# Substitutions in a nanobody against a Fibrobacter DUF4258 protein

The target is a DUF4258 domain-containing protein from Fibrobacter.

Target sequence: MNITEHALDRMLERGFTPEMLGKFLNSAYRIETANDGRYKLIGVVDGVSWTLIVESDMYTVVTVRRSHGGET

Starting nanobody, numbered sequentially along the chain: EVQLLESGGGEVQPGGSLRLSCAASGFTSGIYWESWYRQAPGKQREWVSTITSSGVTRYAESVKGRFTISRDNAKNTLYLQMSSLRAEDTAVYYCAKEVFTIRGGRLGLLEYWGQGTLVTVKP

Predicted complex (target, then binder):
């Protein structure tokens, strides 16, 4: 697994709780390409769409944010 | 296999303090979160607090300023220091360890849970 301690710290600092992450990962999230060889994982948690940015290896989480309008 | 056992629950007066402990046994490799949750009678389980393996903490708004999460790496034990307790803090408290994993080529989360410890704040 390539999730770094730094990525976990950033997710938690941005308010993405373990409960939310568990729900996201068990959802039917979709995958879209992003800039620079990264990918977006786009899923809904409790009615709110979230976007997880991962590196090209599909394991290394860069950041999490609420989805933009074009991603929903 | 990780096993988690909570202790330190009991009855306390409003305004009082308790410290919950969560002793972990077994080996955890990799990167994980450790959390406290609670479930009051008739309600859904709610997230209380999380600490990362590097020591970053976050709290639910309802407990911020009153509860402190910490861990003792030498004892492999997670703590929740609760202060200024209120009747609405009455619940069964659970510790959890959330371990990141890859399953079938997808990012996943393995969760380990304790059996819970009851905290009762008298009216």
């Amino acid at each position: 697994m390539n999730i770094t301690e730094h990525a976990l710290d950033r997710m938690l600092e941005r308010g993405f709780t373990p409960e939310m992450l568990g729900k996201f990962l068990n959802s039917a999230y979709r995958i879209e390409t992003a800039n620079d060889g990264r990918y977006k994982l786009i899923g809904v948690v409790d009615g709110v769409s979230w976007t997880l940015i991962v590196e090209s290896d599909m394991y290394t989480v860069v950041t999490v944010r609420r989805s933009h309008g074009g991603e929903t | 296999e990780v096993q988690l056992l909570e202790s330190g629950g009991g009855e306390v007066q409003p305004g009082g303090s308790l410290r919950l402990s969560c002793a972990a046994s077994g080996f955890t490799s990799g990167i994980y979160w450790e959390s406290w949750y609670r479930q009051a009678p008739g309600k859904q389980r709610e997230w209380v607090s999380t600490i990362t393996s590097s020591g970053v903490t976050r709290y639910a708004e309802s407990v911020k300023g009153r509860f402190t999460i910490s861990r003792d790496n030498a004892k492999n034990t997670l703590y929740l220091q609760m202060s200024s307790l209120r009747a609405e803090d009455t619940a069964v408290y659970y510790c959890a360890k959330e371990v990141f994993t890859i399953r079938g080529g997808r990012l996943g989360l393995l969760e380990y849970w304790g059996q819970g410890t009851l905290v009762t704040v008298k009216p």

All structures and changes in binding described here come from computation, not experiment.

## Arg106 to Tyr and Leu107 to Ala

In CDR3 of the starting binder, our first reference, Arg106 rests against target Tyr29, and Leu107 against target Ile3 and Leu25. What happens when they become Tyr and Ala?

The pair is predicted to be tolerated, but only an improvement replaces the reference, so neither substitution is kept. The variant cannot be placed reliably on the target, leaving the result unexplained.

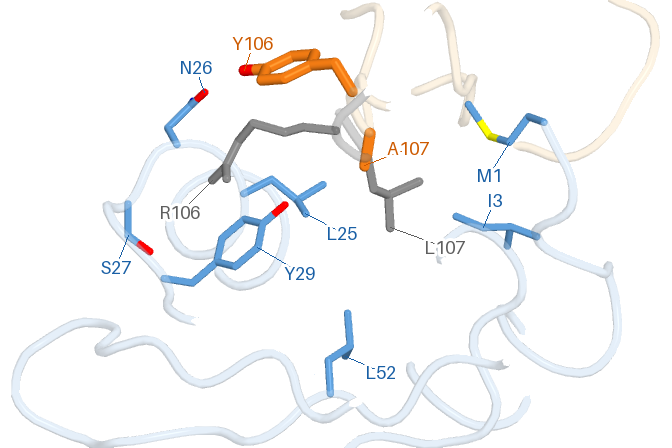
Arg106 to Tyr and Leu107 to Ala, overlaid on the reference pose near target Ile3, Leu25 and Tyr29, with old side chains gray, new ones orange and target residues blue. Only one of the repeated predictions is pictured each time, with dashes for its possible hydrogen bonds; a bond that most other predictions lack is treated as absent in the text.

## Ile31 to Asn and Thr52 to Trp

Binder Ile31, in CDR1, lies against target Thr4, Glu5 and Leu8. Thr52, in CDR2, hydrogen-bonds to target Asp9 and touches Leu12. How do a polar Asn and a bulky Trp fare here?

Predicted binding is about the same, and the reference stands. Asn31 hydrogen-bonds to the backbone of target Met1, and Trp52 meets target Leu8. Target Asp9 loses its hydrogen bonds to binder positions 52 and 54 but gains a salt bridge with binder Arg58, so gains and losses may cancel.

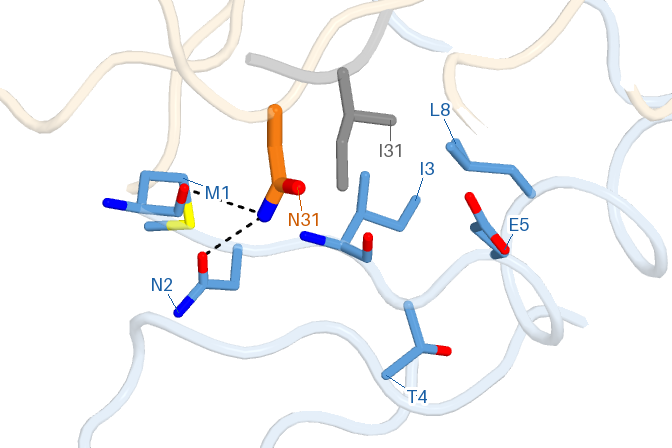
Ile31 to Asn beside target Met1, Thr4, Glu5 and Leu8.

## Phe100 to Trp and Arg106 to Phe

In CDR3, Phe100 sits on the target's hydrophobic Ile3, Leu8 and Leu21, while Arg106 touches target Tyr29. What do Trp at 100 and Phe at 106 change?

Predicted affinity holds level, and neither is kept. Trp100 covers target Leu8, Met11, Pro18 and Leu21, while Phe106 finds no lasting partner. Binder Trp33, Trp47 and Thr50 each lose some packing, which may offset the larger ring's reach.

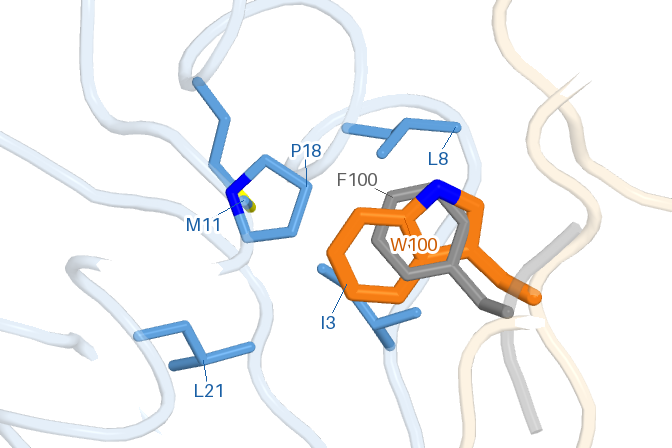
Phe100 to Trp among target Leu8, Met11, Pro18 and Leu21, with the reference overlaid on the new pose.

## Val56 to Lys

Val56, in CDR2, lies against Asp9 and Glu13 on a target helix. How does a positively charged Lys do beside these acidic residues?

Predicted binding is weaker, so Val stays. The model gives no dependable arrangement for this complex. One possibility is that a long, flexible side chain gives up Val's close fit without forming a useful salt bridge.

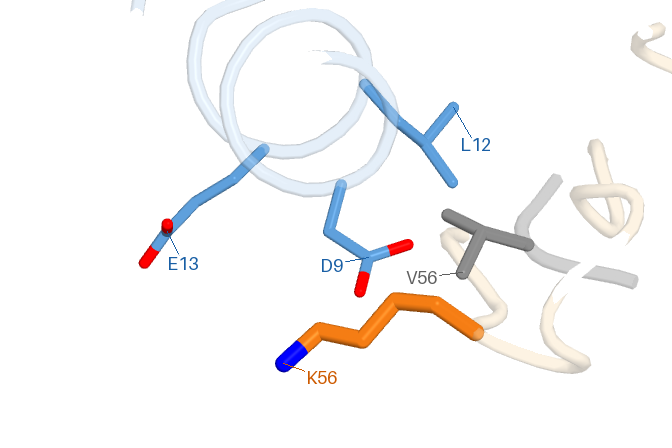
Val56 to Lys near target Asp9, Leu12 and Glu13.

## Thr52 to Val and Arg106 to Asn

Binder Thr52 hydrogen-bonds to target Asp9 and touches Leu12, and binder Arg106 contacts target Tyr29. What follows when they become Val and Asn?

The pair is predicted to be damaging and is dropped. Its new contacts are too uncertain to describe. Val resembles Thr in shape but has no hydroxyl to offer target Asp9, a plausible cause, although Asn106 may contribute.

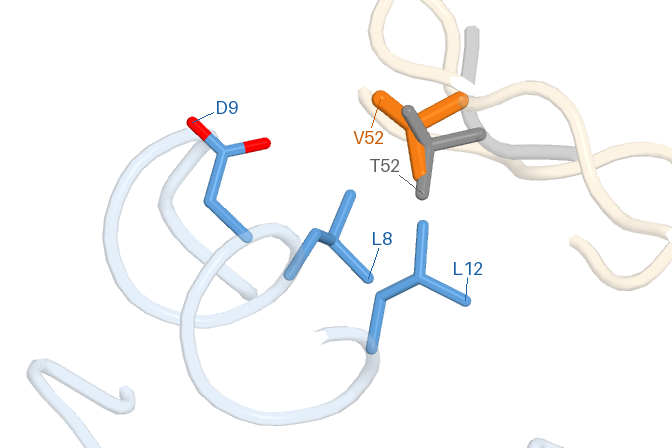
Thr52 to Val beside target Leu8, Asp9 and Leu12.

## Tyr32 to Phe

Tyr32, in CDR1, only grazes target Leu8. Does removing its hydroxyl to make Phe matter?

The substitution is predicted to be tolerated, and the reference is unchanged. No trustworthy pose emerges, but the outcome suggests that the hydroxyl contributes little.

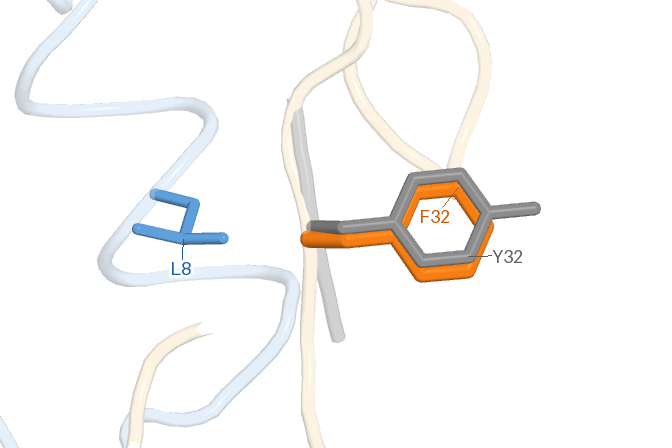
Tyr32 to Phe near target Leu8.

## Ile102 to Val

Ile102, in CDR3, leans on Tyr59 in a target loop. What is the effect of Val, one carbon smaller?

Predicted affinity is essentially unchanged, and the variant is not adopted. Val102 still reaches target Tyr59, so the extra carbon appears unnecessary for that contact.

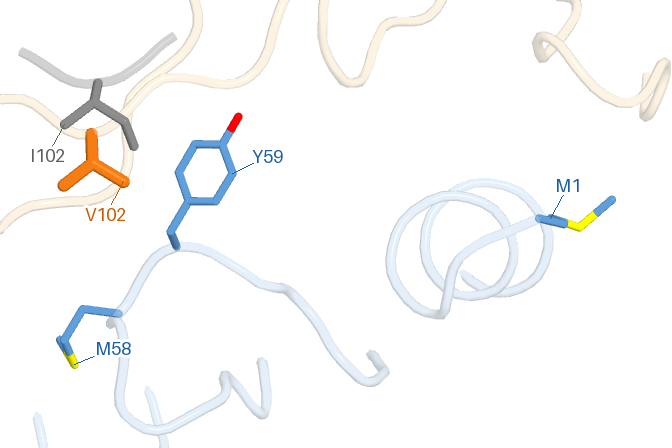
Ile102 to Val with target Met1, Met58 and Tyr59.

## Arg103 to Thr and Leu109 to Tyr

In CDR3, Arg103 brushes target Asn26, and Leu109 skims target Pro18, Gly22 and Leu25. What do Thr and Tyr make of these marginal positions?

Predicted binding hardly moves, so the reference remains. Thr103 has no stable contact, while Tyr109 and binder Phe100 settle against target Pro18. Binder Thr50 loses that same proline, and Trp33 and Trp47 also shed contacts, suggesting that packing is merely redistributed.

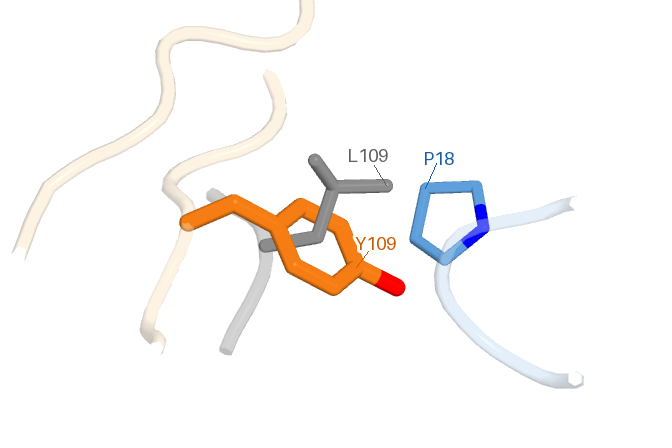
Leu109 to Tyr beside target Pro18, with the reference overlaid on the new pose.

## Ile31 to Pro and Gly108 to Ser

Binder Ile31 covers target Thr4, Glu5 and Leu8, while Gly108, in CDR3, scarcely reaches target Leu25. How does the binder respond to Pro and Ser here?

Predicted affinity rises, and this variant becomes the reference. Both new residues keep their predecessors' partners. Elsewhere, binder Trp33 gains a hydrogen bond to the backbone of target Leu8, and binder Phe100 reaches target Met11. Both substitutions restrict backbone freedom and may steady the loops, but their contributions cannot be separated.

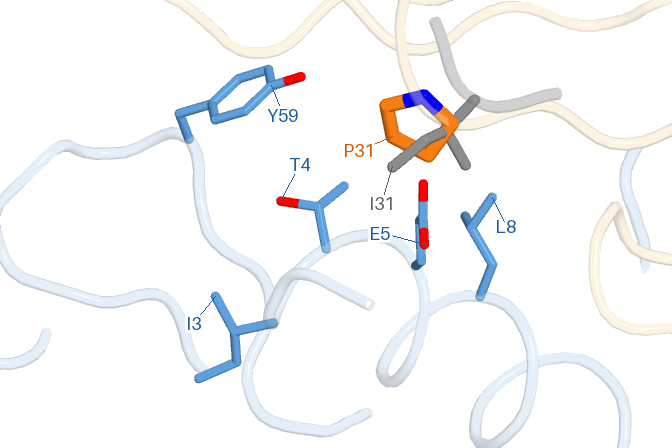
Ile31 to Pro beside target Thr4, Glu5 and Leu8.

## Val56 to Tyr and Thr101 to Val

Binder Val56 contacts target Asp9 and Glu13, and Thr101, in CDR3, lightly touches target Tyr59. What happens with an aromatic Tyr at 56 and Val at 101?

Predicted affinity falls, and both are discarded. Tyr56 adds contact with target Leu12, and Val101 grazes target Met1. The binder shifts, however, taking its Trp33 off target Leu21 and its Trp47 off target Thr17 and Pro18. Making room for the ring may cost packing elsewhere, though Val101 could share the blame.

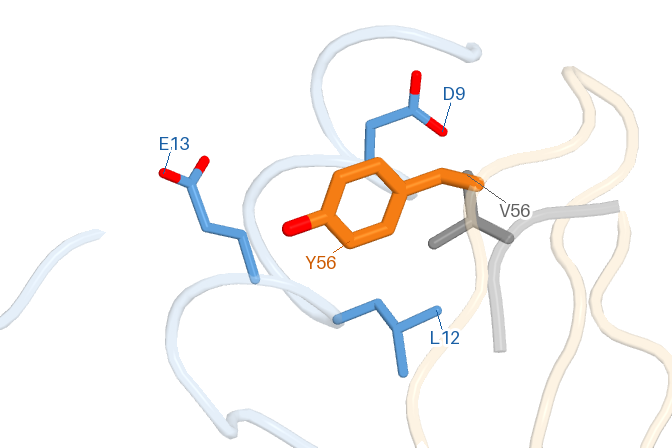
Val56 to Tyr against target Asp9, Leu12 and Glu13.

## Pro31 to Arg

Binder Pro31 sits against target Thr4, Glu5 and Leu8. What does a long, positive Arg do in its place?

Arg is predicted to be tolerated, and Pro stays in the reference. Arg31 touches target Thr4 and Leu8 without forming a salt bridge to Glu5, and binder Arg58 loses a hydrogen bond to the backbone of target Leu12. Proline's rigidity therefore seems dispensable in this setting.

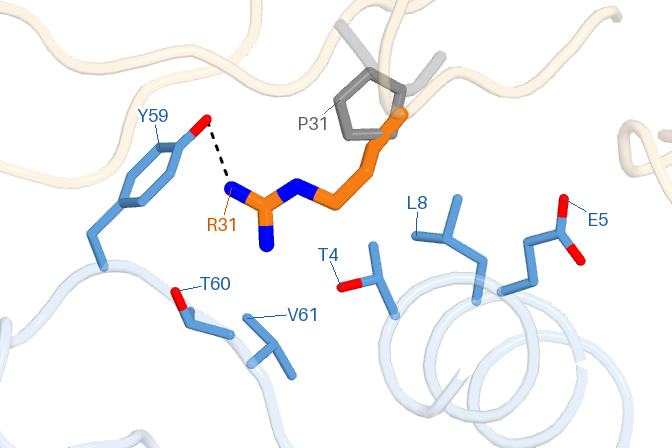
Pro31 to Arg near target Thr4, Glu5 and Leu8.

## Ser35 to Met and Val56 to Leu

Ser35, in CDR1, makes only faint contact with target Pro18, and binder Val56 rests on target Asp9 and Glu13. How do the larger, hydrophobic Met and Leu compare?

The variant has weaker predicted binding and is set aside. Leu56 keeps the same partners, while Met35 holds no steady contact with the target. The binder moves, and its Trp33 loses target Thr17, Leu21 and the hydrogen bond to Leu8. Added bulk at either position could be responsible.

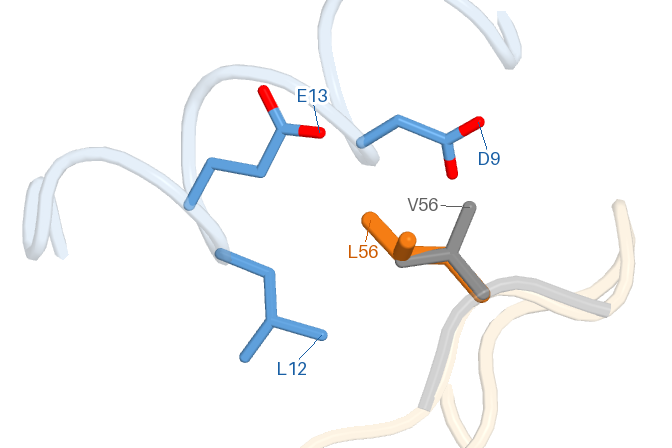
Val56 to Leu near target Asp9, Leu12 and Glu13, with the reference overlaid on the new pose.

## Ser29 to Phe and Val56 to Ile

Ser29, in CDR1, has no regular target partner, while binder Val56 meets target Asp9 and Glu13. What comes of Phe at 29 together with Ile, Val's close relative, at 56?

Together they are predicted to be damaging, and neither is kept. Phe29 stays unengaged and Ile56 retains Val's contacts, but binder Arg58 loses its hydrogen bonds to the backbone of target Leu12 and Glu13. Position 56 may have little spare room, although only the Lys variant tests it alone.

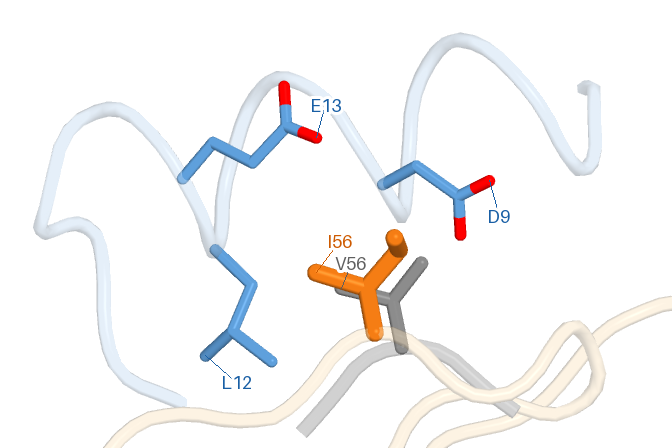
Val56 to Ile beside target Asp9, Leu12 and Glu13.

## Arg58 to Ser and Thr101 to Ser

Arg58, in CDR2, hydrogen-bonds to the backbone of target Leu12 and Glu13 and lies against Leu12 and Gly15. Binder Thr101 brushes target Tyr59. What if both become Ser?

Predicted affinity falls, leaving the reference in place. Ser58 touches target Leu12 but makes no hydrogen bond, and Ser101 skims target Met1 and Ile3. Ser may be too short to reach the backbone at the end of this helix, though the substitution at 101 may also matter.

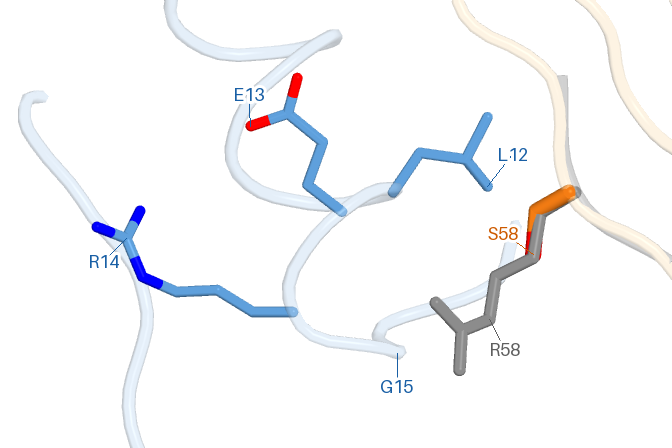
Arg58 to Ser beside target Leu12, Glu13, Arg14 and Gly15.

## Ile102 to Val, alongside Pro31 and Ser108

Binder Ile102 still rests on target Tyr59, but the reference now carries Pro31 and Ser108. How does Val fare in this setting?

It is predicted to be advantageous and joins the reference. Val102 keeps target Tyr59, binder Leu107 gains a backbone-to-backbone hydrogen bond with target Met58, and framework Trp47 reaches target Glu19. Binder Arg106 loses its packing against target Tyr29. The smaller side chain may let CDR3 settle differently, a benefit that seems to depend on context, since the same substitution is neutral in the starting binder.

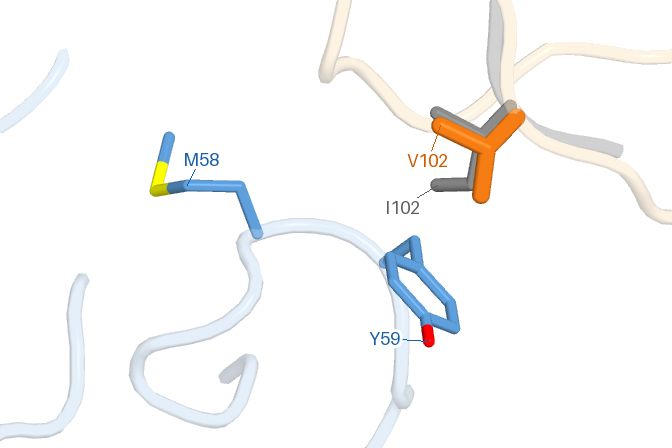
Ile102 to Val beside target Met58 and Tyr59.

## Ser53 to Arg and Arg58 to Asn

In the reference's CDR2, Ser53 has no persistent contact, while Arg58 bonds to the backbone of target Leu12 and Glu13 and touches Gly15. What results from Arg at 53 and Asn at 58?

Predicted binding is stronger, and both are carried forward. Arg53 forms a salt bridge with target Glu5. Asn58, unlike Ser, preserves the hydrogen bond to the backbone of target Leu12 as well as touching that residue. The new charge pair plausibly outweighs the lost contacts, but neither substitution is tested alone.

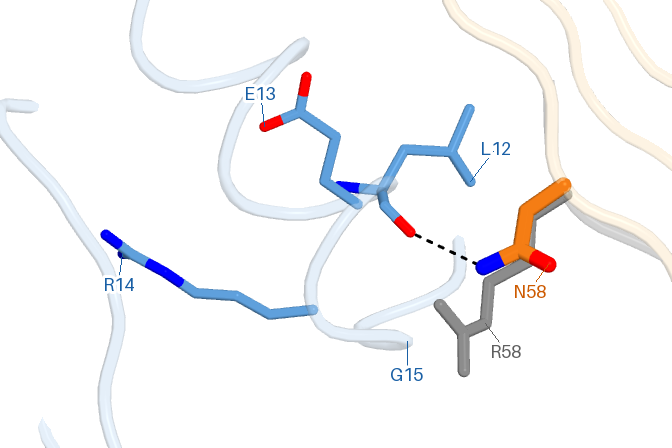
Arg58 to Asn near target Leu12, Glu13, Arg14 and Gly15.

## Pro31 to Arg and Arg106 to Pro

Binder Pro31 now contacts target Thr4 and Glu5, and binder Arg106 just brushes target Tyr29. What happens when the two exchange residue types?

Predicted affinity falls steeply, and the variant is dropped. Arg31 forms a salt bridge with target Glu5 and touches Ile3 and Leu8, while Pro106 grazes target Met1. The binder repositions, and its Trp33, Trp47 and Thr50 lose target Leu21, Thr17 and Pro18, respectively. Since Arg31 alone is tolerated in an earlier reference, Pro106 may distort CDR3, or Arg31 may now compete with binder Arg53 for target Glu5.

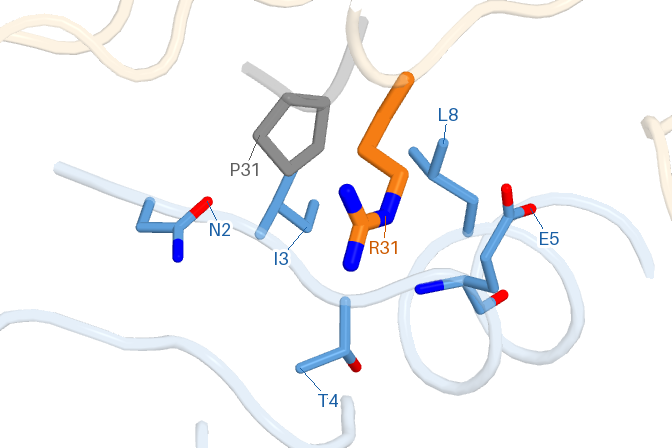
Pro31 to Arg among target Ile3, Thr4, Glu5 and Leu8.

## Val102 to Ile and Gly105 to Asn

In CDR3, Val102 touches target Tyr59, and Gly105 makes no consistent contact. What is the effect of restoring Ile at 102 while placing Asn at 105?

This combination is predicted to be damaging, so the reference holds. Ile102 still meets target Tyr59 and Asn105 finds no partner, so the contacts offer no explanation. Undoing the advantageous Val probably contributes, and losing glycine's flexibility might too.

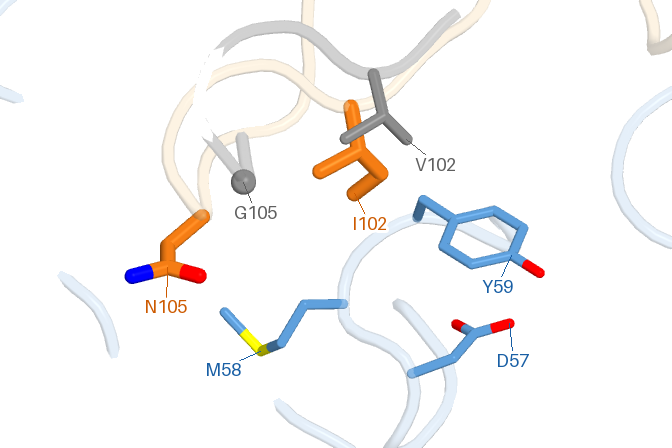
Val102 to Ile and Gly105 to Asn, with target Asp57, Met58 and Tyr59.

## Thr52 to Gly and Leu107 to Val

Binder Thr52 hydrogen-bonds to target Asp9 and lies against it and Leu12. Binder Leu107 contacts target Leu25 and Val61. How do the smaller Gly and Val perform?

Predicted binding is much weaker, and neither is kept. Gly52 loses target Asp9 and hardly reaches Leu12, while Val107 trades its partners for target Leu21. Losing a hydrogen bond and hydrophobic packing together likely explains the drop, though each substitution's share is unknown.

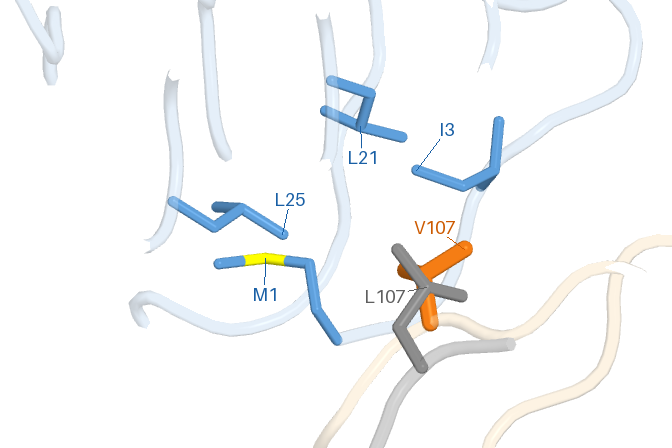
Leu107 to Val near target Leu21 and Leu25, with the reference overlaid on the new pose.

## The final design and what this target wants

The best design carries Ile31 to Pro, Ser53 to Arg, Arg58 to Asn, Ile102 to Val and Gly108 to Ser. Its predicted binding is far stronger than the starting nanobody's, and its interface is modelled with moderate confidence.

Final sequence: EVQLLESGGGEVQPGGSLRLSCAASGFTSGPYWESWYRQAPGKQREWVSTITRSGVTNYAESVKGRFTISRDNAKNTLYLQMSSLRAEDTAVYYCAKEVFTVRGGRLSLLEYWGQGTLVTVKP

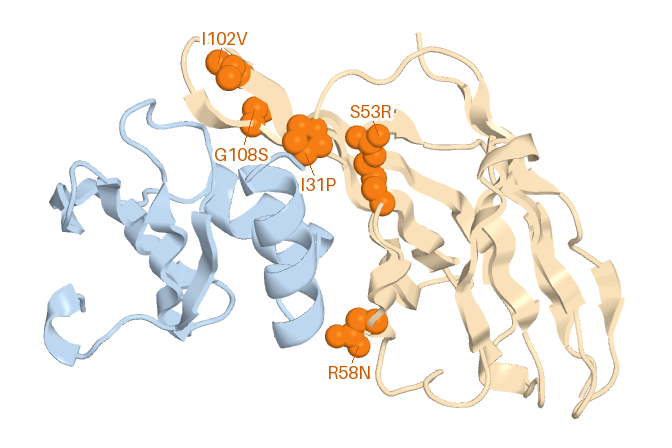
The final complex, with the target pale blue, the binder pale orange and side chains that differ from the start as orange spheres.

The predictions favor an aromatic core, with binder Trp33 and Phe100 together covering target Leu8, Met11, Pro18 and Leu21. Beside them, binder Trp47 meets target Thr17, and binder Thr50 meets target Leu12 and Pro18. CDR3 adds aliphatic packing through Val102 on target Tyr59 and Leu107 on target Leu25 and Val61.

Along the target's acidic helix, the favored CDR2 offers a positive Arg53 to target Glu5, the small hydrogen-bonding Thr52 and Ser54 to target Asp9, and a compact Val56. At binder position 58, a side chain that can bond to the target backbone, such as Asn or Arg, appears preferable. Binder position 31 accepts several kinds of residue, depending on context.

The predictions argue against enlarging binder Val56, removing the hydrogen bonds at binder positions 52 or 58 without compensation, and gaining a local contact, even a salt bridge, at the expense of packing on target Thr17, Pro18 and Leu21. Much of this evidence comes from paired substitutions, so conclusions about single positions remain inferences.